Design review: a 94-residue minibinder against a cyclic nucleotide-binding domain-containing protein

The target is a cyclic nucleotide-binding domain-containing protein, and the sequence used here may be one domain of it. The binder is a small helical protein of 94 residues.

Target sequence: MTATYKTPRRPPAETHTMNNTEPVNLTKALASFDDVYSPRIVARMNDYDIRVAHTQGEHIWHVHEDTDEFFLVLDGRFDLALRDPDGTERAVRLHKGDTFVVPKGTEHKPSSPGASILMFEPTGTPTTGDRHEGEIPDHVDSTTGHEL

Starting binder sequence: MLSPDEIAKQIIKDFLKIINDPEKIKEILEYLYAHYLPKLRRVKLIIDDPKLQELYDKFLEYIYEIEMMVKAGDYSPEAKEKIAKMKNEILKML

Backbone model:
């Protein structure tokens, strides 16, 4: 049985310094780092972060209890295993140009042969969720996001 | 001088030659992930050729399926046939 860990909830107040006065090129942003499952904040809009990430290999099961999570696949294939609160298990496979929203309370495990994604979620949302299964690998971001 | 796409194709060719040893697959995958996949991702970001994009996607899917096979311990004839078909598809694109 894999151990389940709870992540302490963090307020979204610390990152109000991002300045959205210049265009951000997502290809350049993605080229500036190599870490997988380590999202970078490229913009903020209202109380939301816009984040980009490389995905490769299996991530961990996690859940956001109070927030939905938006995905857009910029390149490659991105898979989501899902567990709804009612116990229903399902999977979706996303390709370039596809979008999907993981509803709050739905557990999900991302996996990918290699993809670049854009994410949209409230500022301060922990990248490994409010609760997760298993130990977080060293290369996986376990914070509330990194600025470029 | 080799262009970025020629470098990426050479990486693919080299790994297709060595990935056949089932006893060393895990070590080969760890080396590929640590040393070559970041380079391949950077090349993939700049290439605007749909055929090359497809080649790189097929290679990434092949490596991923091998990783899943190893993690599951699934060395069945069915799993091996799937891997062989994927390899042959990539070879035709090179």
């Amino acid at each position: 049985m894999t151990a389940t860990y709870k992540t302490p909830r963090r307020p979204p107040a610390e990152t109000h310094t991002m300045n959205n006065t210049e265009p951000v090129n997502l290809t350049k942003a993605l080229a500036s780092f190599d870490d997988v499952y380590s999202p970078r904040i490229v913009a903020r809009m209202n109380d939301y972060d816009i984040r980009v990430a490389h995905t490769q290999g299996e991530h961990i099961w996690h859940v956001h209890e109070d927030t939905d999570e938006f995905f857009l696949v910029l390149d490659g294939r991105f898979d989501l295993a899902l567990r709804d609160p009612d116990g229903t298990e399902r999977a979706v496979r996303l390709h370039k140009g596809d979008t999907f929203v993981v509803p709050k309370g739905t557990e999900h495990k991302p996996s990918s042969p290699g993809a670049s994604i854009l994410m949209f979620e409230p500022t301060g949302t922990p990248t490994t969720g409010d609760r997760h299964e298993g130990e977080i690998p060293d290369h996986v971001d376990s914070t509330t996001g990194h600025e470029l | 001088m080799l262009s970025p796409d020629e470098i990426a194709k050479q990486i693919i060719k080299d790994f297709l030659k060595i990935i056949n040893d089932p006893e060393k697959i895990k070590e080969i995958l760890e080396y590929l992930y640590a040393h070559y996949l970041p380079k391949l991702r950077r090349v993939k970001l700049i290439i605007d050729d749909p055929k090359l994009q497809e080649l790189y996607d097929k290679f990434l899917e092949y490596i991923y399926e091998i990783e899943m096979m190893v993690k599951a311990g699934d060395y069945s004839p069915e799993a091996k046939e799937k891997i062989a078909k994927m390899k042959n598809e990539i070879l035709k694109m090179l």

The structures and the outcomes below are all computed: each step reports a predicted change in binding, and nothing has been measured.

The starting design lays two of its helices against the target. On helix 2, binder residues Y33 and L37 rest against target Q56, and P38 sits against target D34. R41 hydrogen-bonds to the backbone of D34 and to Q56, and also lies against H54. R42 forms a salt bridge with D34, K44 forms another with D75, and L45 sits against L30 and A31 on a target helix. On helix 3, binder residues L60 and E61 lean on target P113, while Y64 covers G57, S112 and P113 and hydrogen-bonds to S111. Further along, M68 contacts E58 and K71 forms a salt bridge with it. One feature looks awkward: binder D57 lies close to target D75, and both are negatively charged. The site therefore has a small apolar patch (L30, A31), a loop centred on P113, and several acidic residues. Each step below mutates the incumbent, the best design so far.

Step 1 combines L45E and E61Y. In the incumbent, L45 on helix 2 covers target L30 and A31, and E61 on helix 3 touches P113. Do a new charge at one position and a new aromatic ring at the other help? Predicted affinity decreases sharply, and the incumbent stays. The model no longer settles on a trustworthy arrangement, so no new contacts can be read for E45 or Y61. A likely contributor is L45E, which would put a charged side chain against an apolar patch.

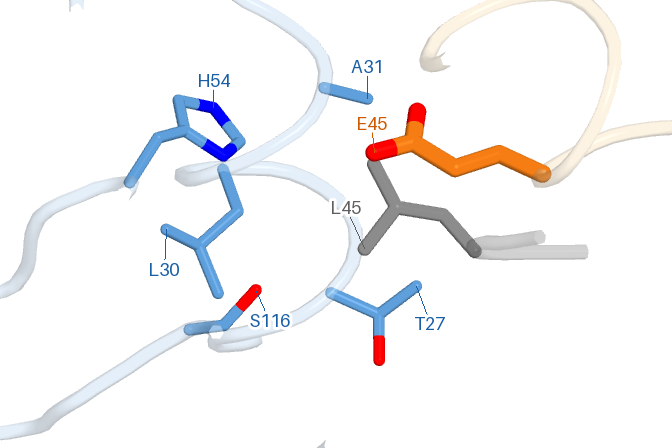
Close-up of L45E, with the old side chain in gray, the new one in orange and target residues T27, L30, A31, H54 and S116 in blue. Here and below, any dashes link polar atoms that lie close in one sampled model; the description keeps to bonds found in a majority of the models.

Step 2 combines two mild mutations on helix 2, Y33F and R42K. Y33 rests against target Q56, and R42 holds a salt bridge with D34. The first mutation removes only a hydroxyl, and the second keeps the positive charge. The pair ranks far lower, and the incumbent stays. The predicted complex loses its definition, leaving no reliable contacts for F33 or K42. Because K42 still carries the right charge for D34, charge alone does not account for the drop, and the contacts offer no fuller explanation.

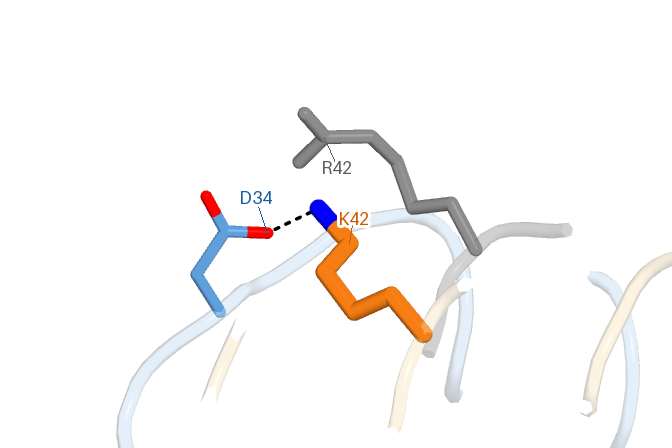
Close-up of R42K beside target residue D34.

Step 3 combines V43L, L60Y and Y64F. V43 on helix 2 has no lasting contact with the target. On helix 3, L60 touches P113, and Y64 covers G57, S112 and P113 while hydrogen-bonding to S111. Predicted affinity increases, so all three mutations carry forward and this design becomes the incumbent. L43 still makes no lasting contact. Y60 now reaches G114 as well as P113. F64 gives up the hydrogen bond but lies against G57, S111, S112 and P113. The gain may come from broader aromatic contact with the P113 loop, though the three mutations are not separated.

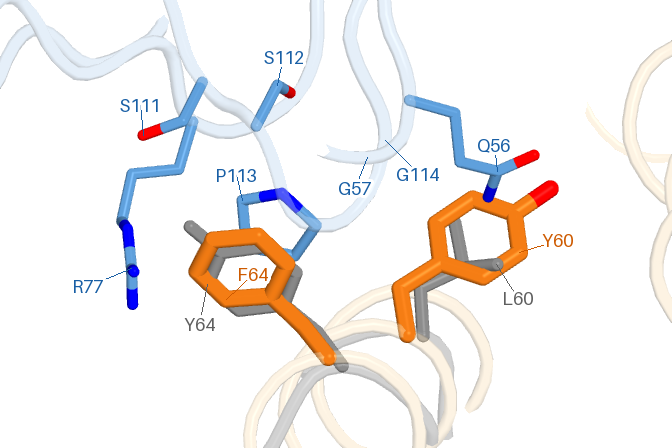
Close-up of Y64F and L60Y, with target residues Q56, G57, R77, S111, S112, P113 and G114.

Step 4 moves away from the interface with D74N, in a loop, and L91K, on helix 4. Neither D74 nor L91 has a lasting contact with the target. The first mutation removes a negative charge and the second adds a positive one. The double mutant ranks lower, and the incumbent stays. N74 and K91 also make no lasting contact, so the interface does not explain the loss. It does show that a surface far from the target is not automatically free to change.

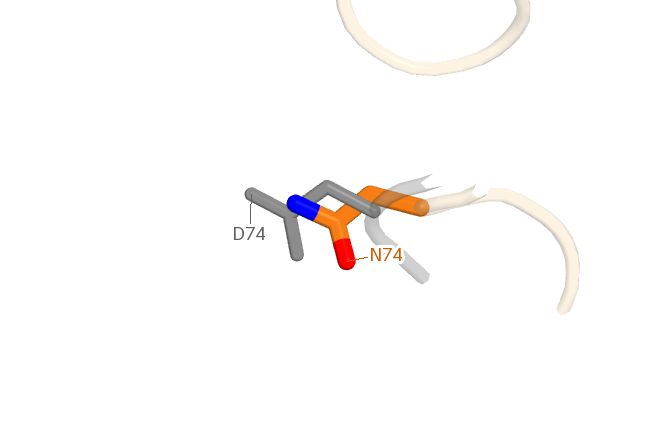
Close-up of D74N, where no target residue is close enough to be drawn.

Step 5 combines L45M, F64N and K71A. L45 sits against target L30 and A31, F64 covers G57, S111, S112 and P113, and K71 forms a salt bridge with E58. The set therefore touches three separate parts of the interface at once. Predicted affinity falls a long way, and the incumbent stays. The model gives no dependable placement for the new side chains. Plausible costs are the aromatic ring lost at 64 and the positive charge lost opposite E58, but the step cannot divide the blame, and it says little about M45 by itself.

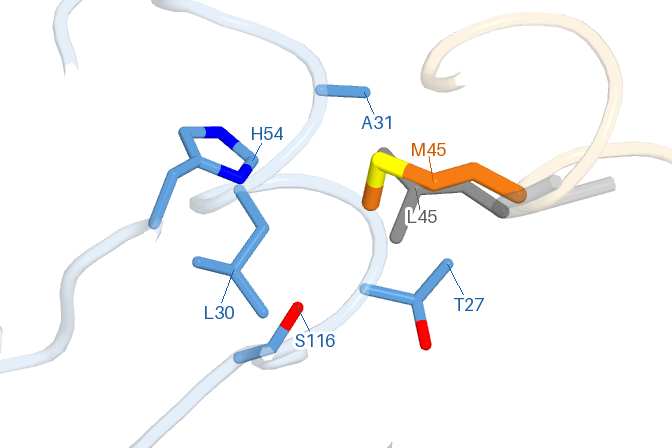
Close-up of L45M laid onto the earlier design's pose, with target residues T27, L30, A31, H54 and S116.

Step 6 combines Y33R, Y60A and F64L. Y33 now makes only slight contact with target Q56 and G57. Y60 covers P113 and G114, and F64 spans G57, S111, S112 and P113. Two aromatic residues facing the loop are thus replaced by aliphatic ones, while a third gives way to a charged side chain. The triple mutant ranks far lower, and the incumbent stays. Its interface is not predicted with confidence, so the new contacts remain unknown. The result is consistent with the P113 loop favoring aromatic surface, since both helix 3 mutations remove a ring.

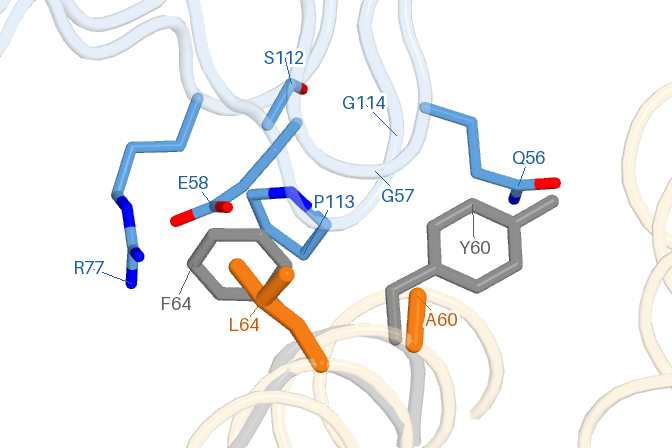
Close-up of F64L and Y60A, with target residues Q56, G57, E58, R77, S112, P113 and G114.

Step 7 combines L37S and F64N. L37 on helix 2 rests against target Q56, and F64 on helix 3 covers G57, S111, S112 and P113. Both mutations exchange an apolar side chain for a polar one. Predicted affinity decreases sharply, and the incumbent stays. Neither S37 nor N64 can be placed reliably. The likely cost is apolar contact surface, which serine and asparagine supply poorly, but how much belongs to each position is unresolved.

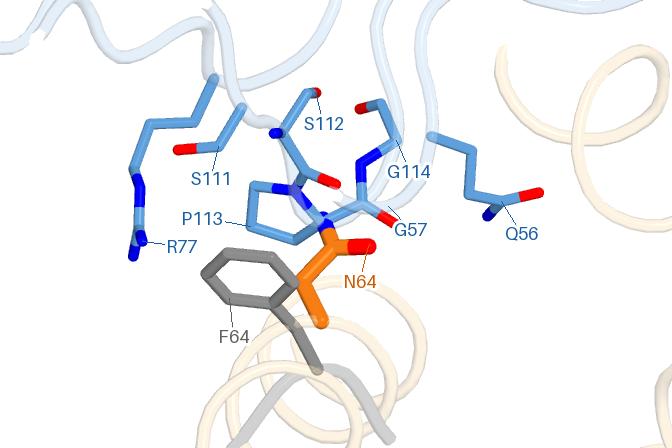
Close-up of F64N laid onto the earlier design's pose, with target residues Q56, G57, R77, S111, S112, P113 and G114.

Step 8 combines M1G, at the start of the chain, and Y62L, on helix 3. Although Y62 sits between the interface residues E61 and F64 in sequence, it has no lasting contact with the target, and nor does M1. Predicted affinity is essentially unchanged, so the incumbent stays. G1 and L62 make no lasting contact either. This fits their place outside the interface, and suggests that the pair is tolerated without being useful.

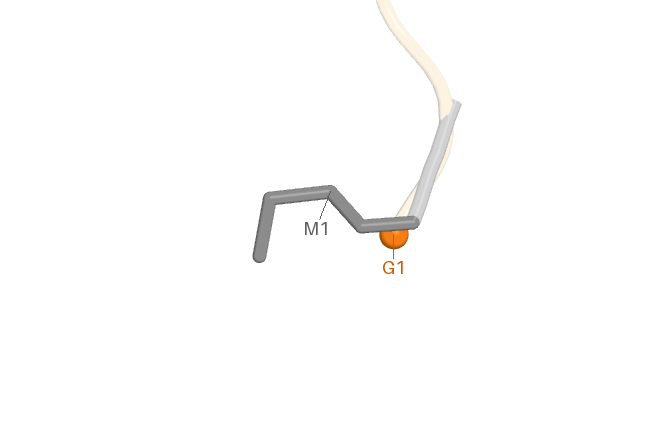
Close-up of M1G, where no target residue is close enough to be drawn.

Step 9 combines L45A and E61I. L45 covers target L30 and A31. In the incumbent, E61 forms a salt bridge with R77 and also touches P113. The double mutant ranks far lower, and the incumbent stays. This time the contacts can be read. A45 has no lasting contact with the target, and I61 keeps P113 but loses the salt bridge. Nearby, R41 gains a salt bridge with D34 and a hydrogen bond to H54 while losing its hydrogen bond to Q56, and Y60 loses G114. The gains at R41 evidently do not compensate; the smaller side chain at 45 and the missing charge at 61 are both likely costs.

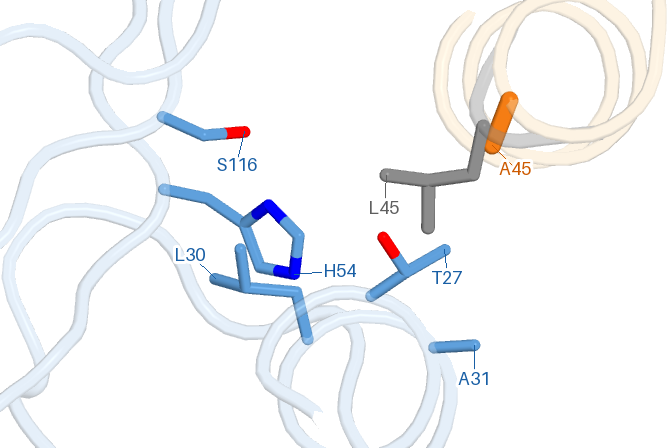
Close-up of L45A, with target residues T27, L30, A31, H54 and S116.

Step 10 combines D57E and E61A on helix 3. D57 lies near target D75 with the same charge, and E61 bridges to R77 while touching P113. Predicted affinity drops heavily, and the incumbent stays. E57 remains close to D75, so the like-charge pairing persists. A61 makes only marginal contact with P113 and has no charge to offer R77. Loss of the E61 interactions is the more visible change, although D57E is not tested apart from it.

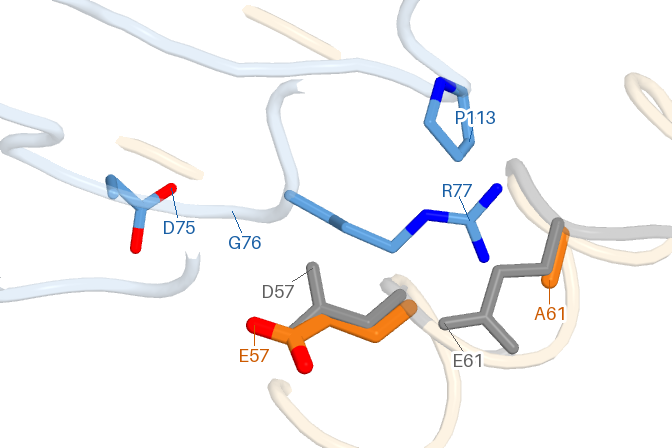
Close-up of D57E and E61A, with target residues D75, G76, R77 and P113.

Step 11 combines L45A and F64D. L45 sits against target L30 and A31, while F64 covers G57, S111, S112 and P113. One mutation shortens an apolar side chain, and the other replaces an aromatic ring with a negative charge. The pair ranks far lower, and the incumbent stays. No reliable interface emerges from the model. Both mutations remove apolar surface from the places where the incumbent uses it, which is a reasonable but unproven explanation.

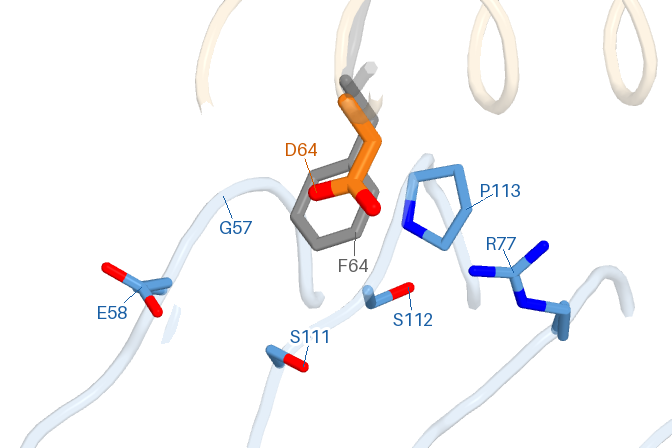
Close-up of F64D laid onto the earlier design's pose, with target residues G57, E58, R77, S111, S112 and P113.

Step 12 combines K44Q, Y60Q and K71A. K44 forms a salt bridge with target D75, K71 forms one with E58, and Y60 covers P113 and G114. The set removes two positive charges and one aromatic ring. Predicted affinity decreases sharply, and the incumbent stays. The new side chains have no dependable modelled position. With both lysines gone, the acidic residues D75 and E58 lose their charged partners, a likely part of the cost.

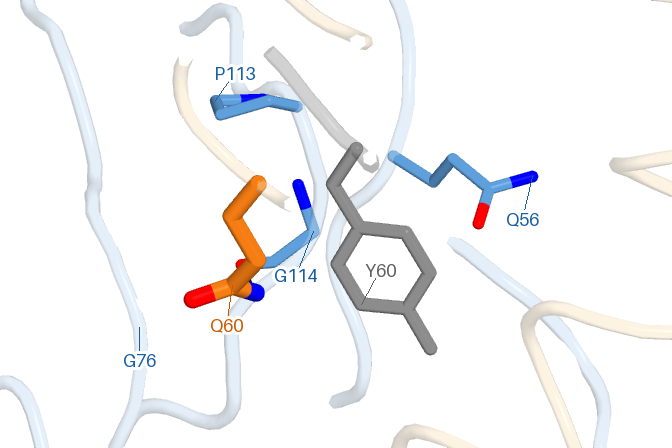
Close-up of Y60Q, with target residues Q56, G76, P113 and G114.

Step 13 combines R42T, Y60L and F64Y. The two helix 3 mutations restore the side chains of the starting design, while R42T removes the partner of target D34. Y60 currently covers P113 and G114, and F64 spans G57, S111, S112 and P113. The triple mutant ranks lower, though not drastically so, and the incumbent stays. T42 only grazes A31 and D34. L60 keeps P113 but loses G114, and Y64 regains its hydrogen bond to S111 while contacting G57, S112 and P113. The recovered hydrogen bond does not offset the rest, and the lost charge at 42 is one probable reason.

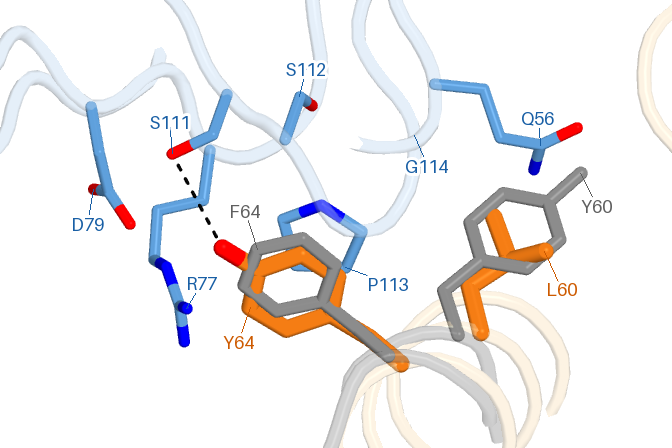
Close-up of F64Y and Y60L, with target residues Q56, R77, D79, S111, S112, P113 and G114.

Step 14 combines R41Q, L45S and E61F. R41 hydrogen-bonds to the backbone of target D34 and to Q56, and lies against H54. L45 covers L30 and A31, and E61 joins R77 and P113. Predicted affinity falls far, and the incumbent stays. The predicted arrangement is too uncertain to show what Q41, S45 or F61 touches. Serine is small and polar where the target patch is apolar, so L45S plausibly contributes, alongside two other unseparated changes.

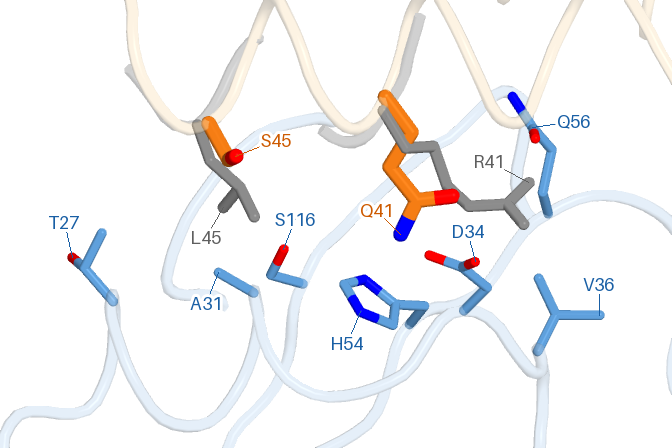
Close-up of R41Q and L45S laid onto the earlier design's pose, with target residues T27, A31, D34, V36, H54, Q56 and S116.

Step 15 combines H35E on helix 2 and E67D on helix 3. H35 has no lasting contact with the target, and E67 only brushes G57. Predicted affinity increases, so both mutations carry forward and this design becomes the incumbent. E35 still makes no lasting contact, D67 no longer reaches G57, and P38 loses its contact with D34. Nothing gained at these positions explains the improvement, so its cause stays open.

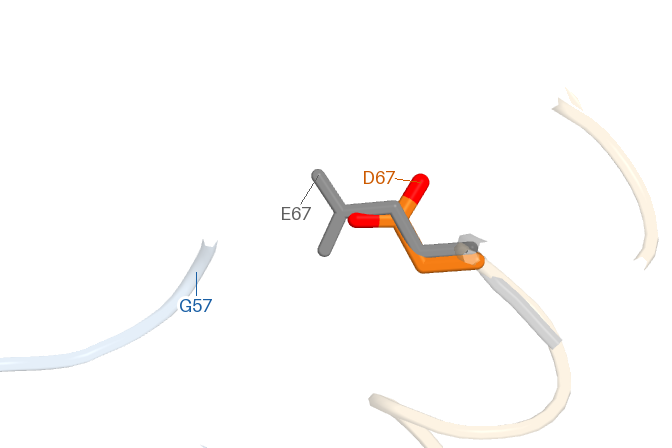
Close-up of E67D beside target residue G57.

Step 16 combines L37Q, R42N and F64A. L37 rests against target Q56. In the incumbent, R42 forms a salt bridge with D34 and hydrogen-bonds to the backbone of A31, and F64 covers G57, S111, S112 and P113. The triple mutant ranks far lower, and the incumbent stays. The model offers no trustworthy contacts for the replacements. Asparagine cannot supply the charge that D34 meets in R42, and alanine has no ring, so both are likely costs.

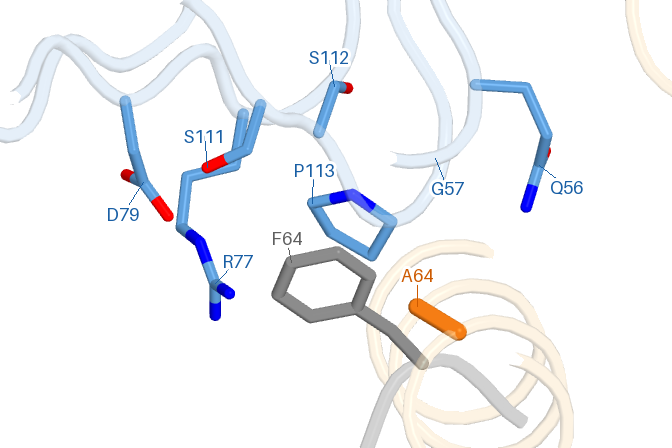
Close-up of F64A, with target residues Q56, G57, R77, D79, S111, S112 and P113.

Step 17 combines R42E, L45E and E61I. R42 pairs with target D34 and the backbone of A31, L45 now covers T27 as well as L30 and A31, and E61 touches P113. Predicted affinity decreases sharply, and the incumbent stays. The interface is not resolved with confidence. R42E would set a negative charge near the negative D34, and L45E would bring another to the apolar patch; both are plausible sources of the loss.

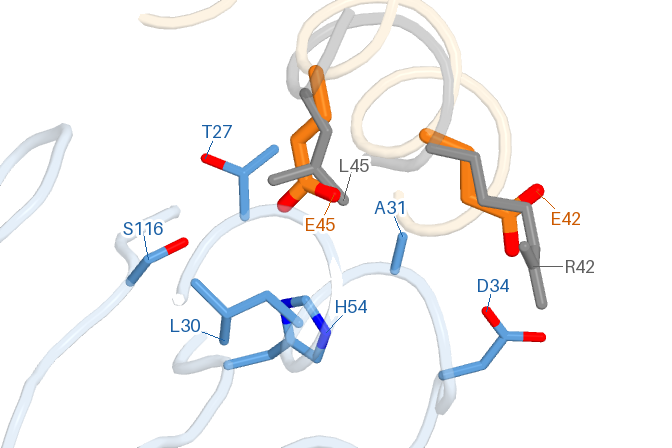
Close-up of L45E and R42E laid onto the earlier design's pose, with target residues T27, L30, A31, D34, H54 and S116.

Step 18 combines R42K, L45F and F64L. R42 bridges to target D34 and hydrogen-bonds to the backbone of A31, L45 covers T27, L30 and A31, and F64 spans G57, S111, S112 and P113. Each mutation preserves broad character: positive at 42, apolar at 45 and 64. The set nevertheless ranks far lower, and the incumbent stays. No dependable new contacts are available. Size and shape may matter as well as charge and polarity, but the step does not show at which position.

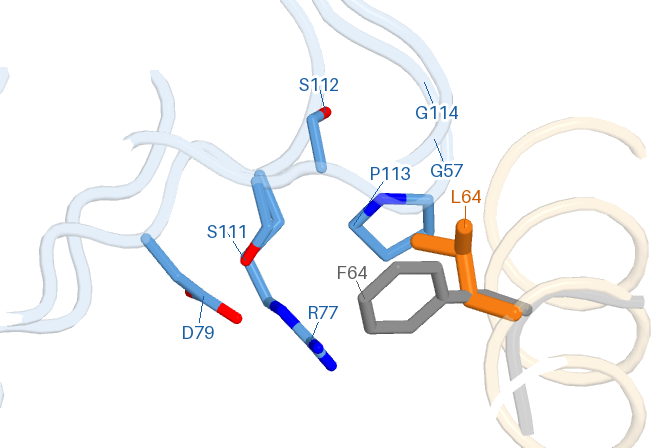
Close-up of F64L laid onto the earlier design's pose, with target residues G57, R77, D79, S111, S112, P113 and G114.

The best design overall is the one from step 15. It differs from the start by H35E, V43L, L60Y, Y64F and E67D, and its predicted affinity is far higher.

Final binder sequence: MLSPDEIAKQIIKDFLKIINDPEKIKEILEYLYAEYLPKLRRLKLIIDDPKLQELYDKFYEYIFEIDMMVKAGDYSPEAKEKIAKMKNEILKML

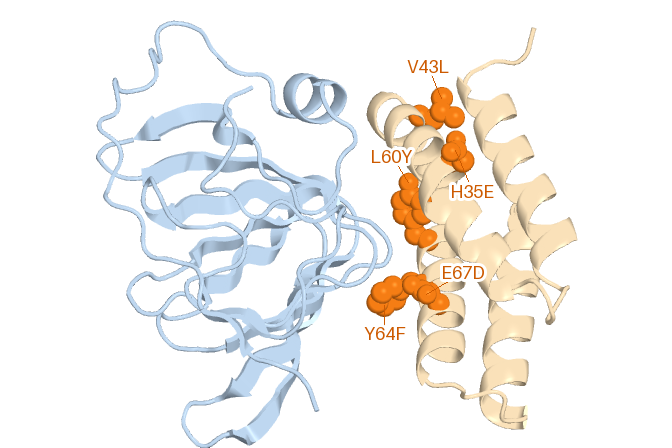
The whole final complex, with the target in pale blue, the binder in pale orange and the side chains that differ from the start as orange spheres.

What this target wants, as far as the predictions favor anything, is a two-helix surface that matches apolar, aromatic and charged side chains to distinct regions. At binder position 45, facing T27, L30 and A31, they favor leucine; sets containing E, M, A, S or F there all rank far lower. At 64, against G57 and the S111 to P113 stretch, they favor an aromatic residue. F appears in the best design, Y remains workable, and sets with N, D, A or L fall far. At 60, Y reaches both P113 and G114, and sets with A, Q or L rank lower. L37 is worth keeping beside Q56, since sets with S or Q there fare badly.

Charge matters too. Arginine at 42 suits D34, and no set with K, T, N or E improves on it. K44 and K71 answer D75 and E58, R41 serves D34, H54 and Q56, and E61 touches P113 and can also pair with R77. The predictions favor keeping all of these. Avoid acidic or small polar side chains on the apolar patch, and avoid removing the positive charges that face acidic target residues. D57 beside D75 remains a questionable pairing, because only another acidic residue is tried there.

These lessons keep their doubt: every step changes at least two residues, so no position is isolated. Mutations outside the interface can raise, lower or leave predicted affinity unchanged, for reasons the contacts do not reveal. Testing single mutations at 42, 45, 60 and 64 would make the picture much clearer.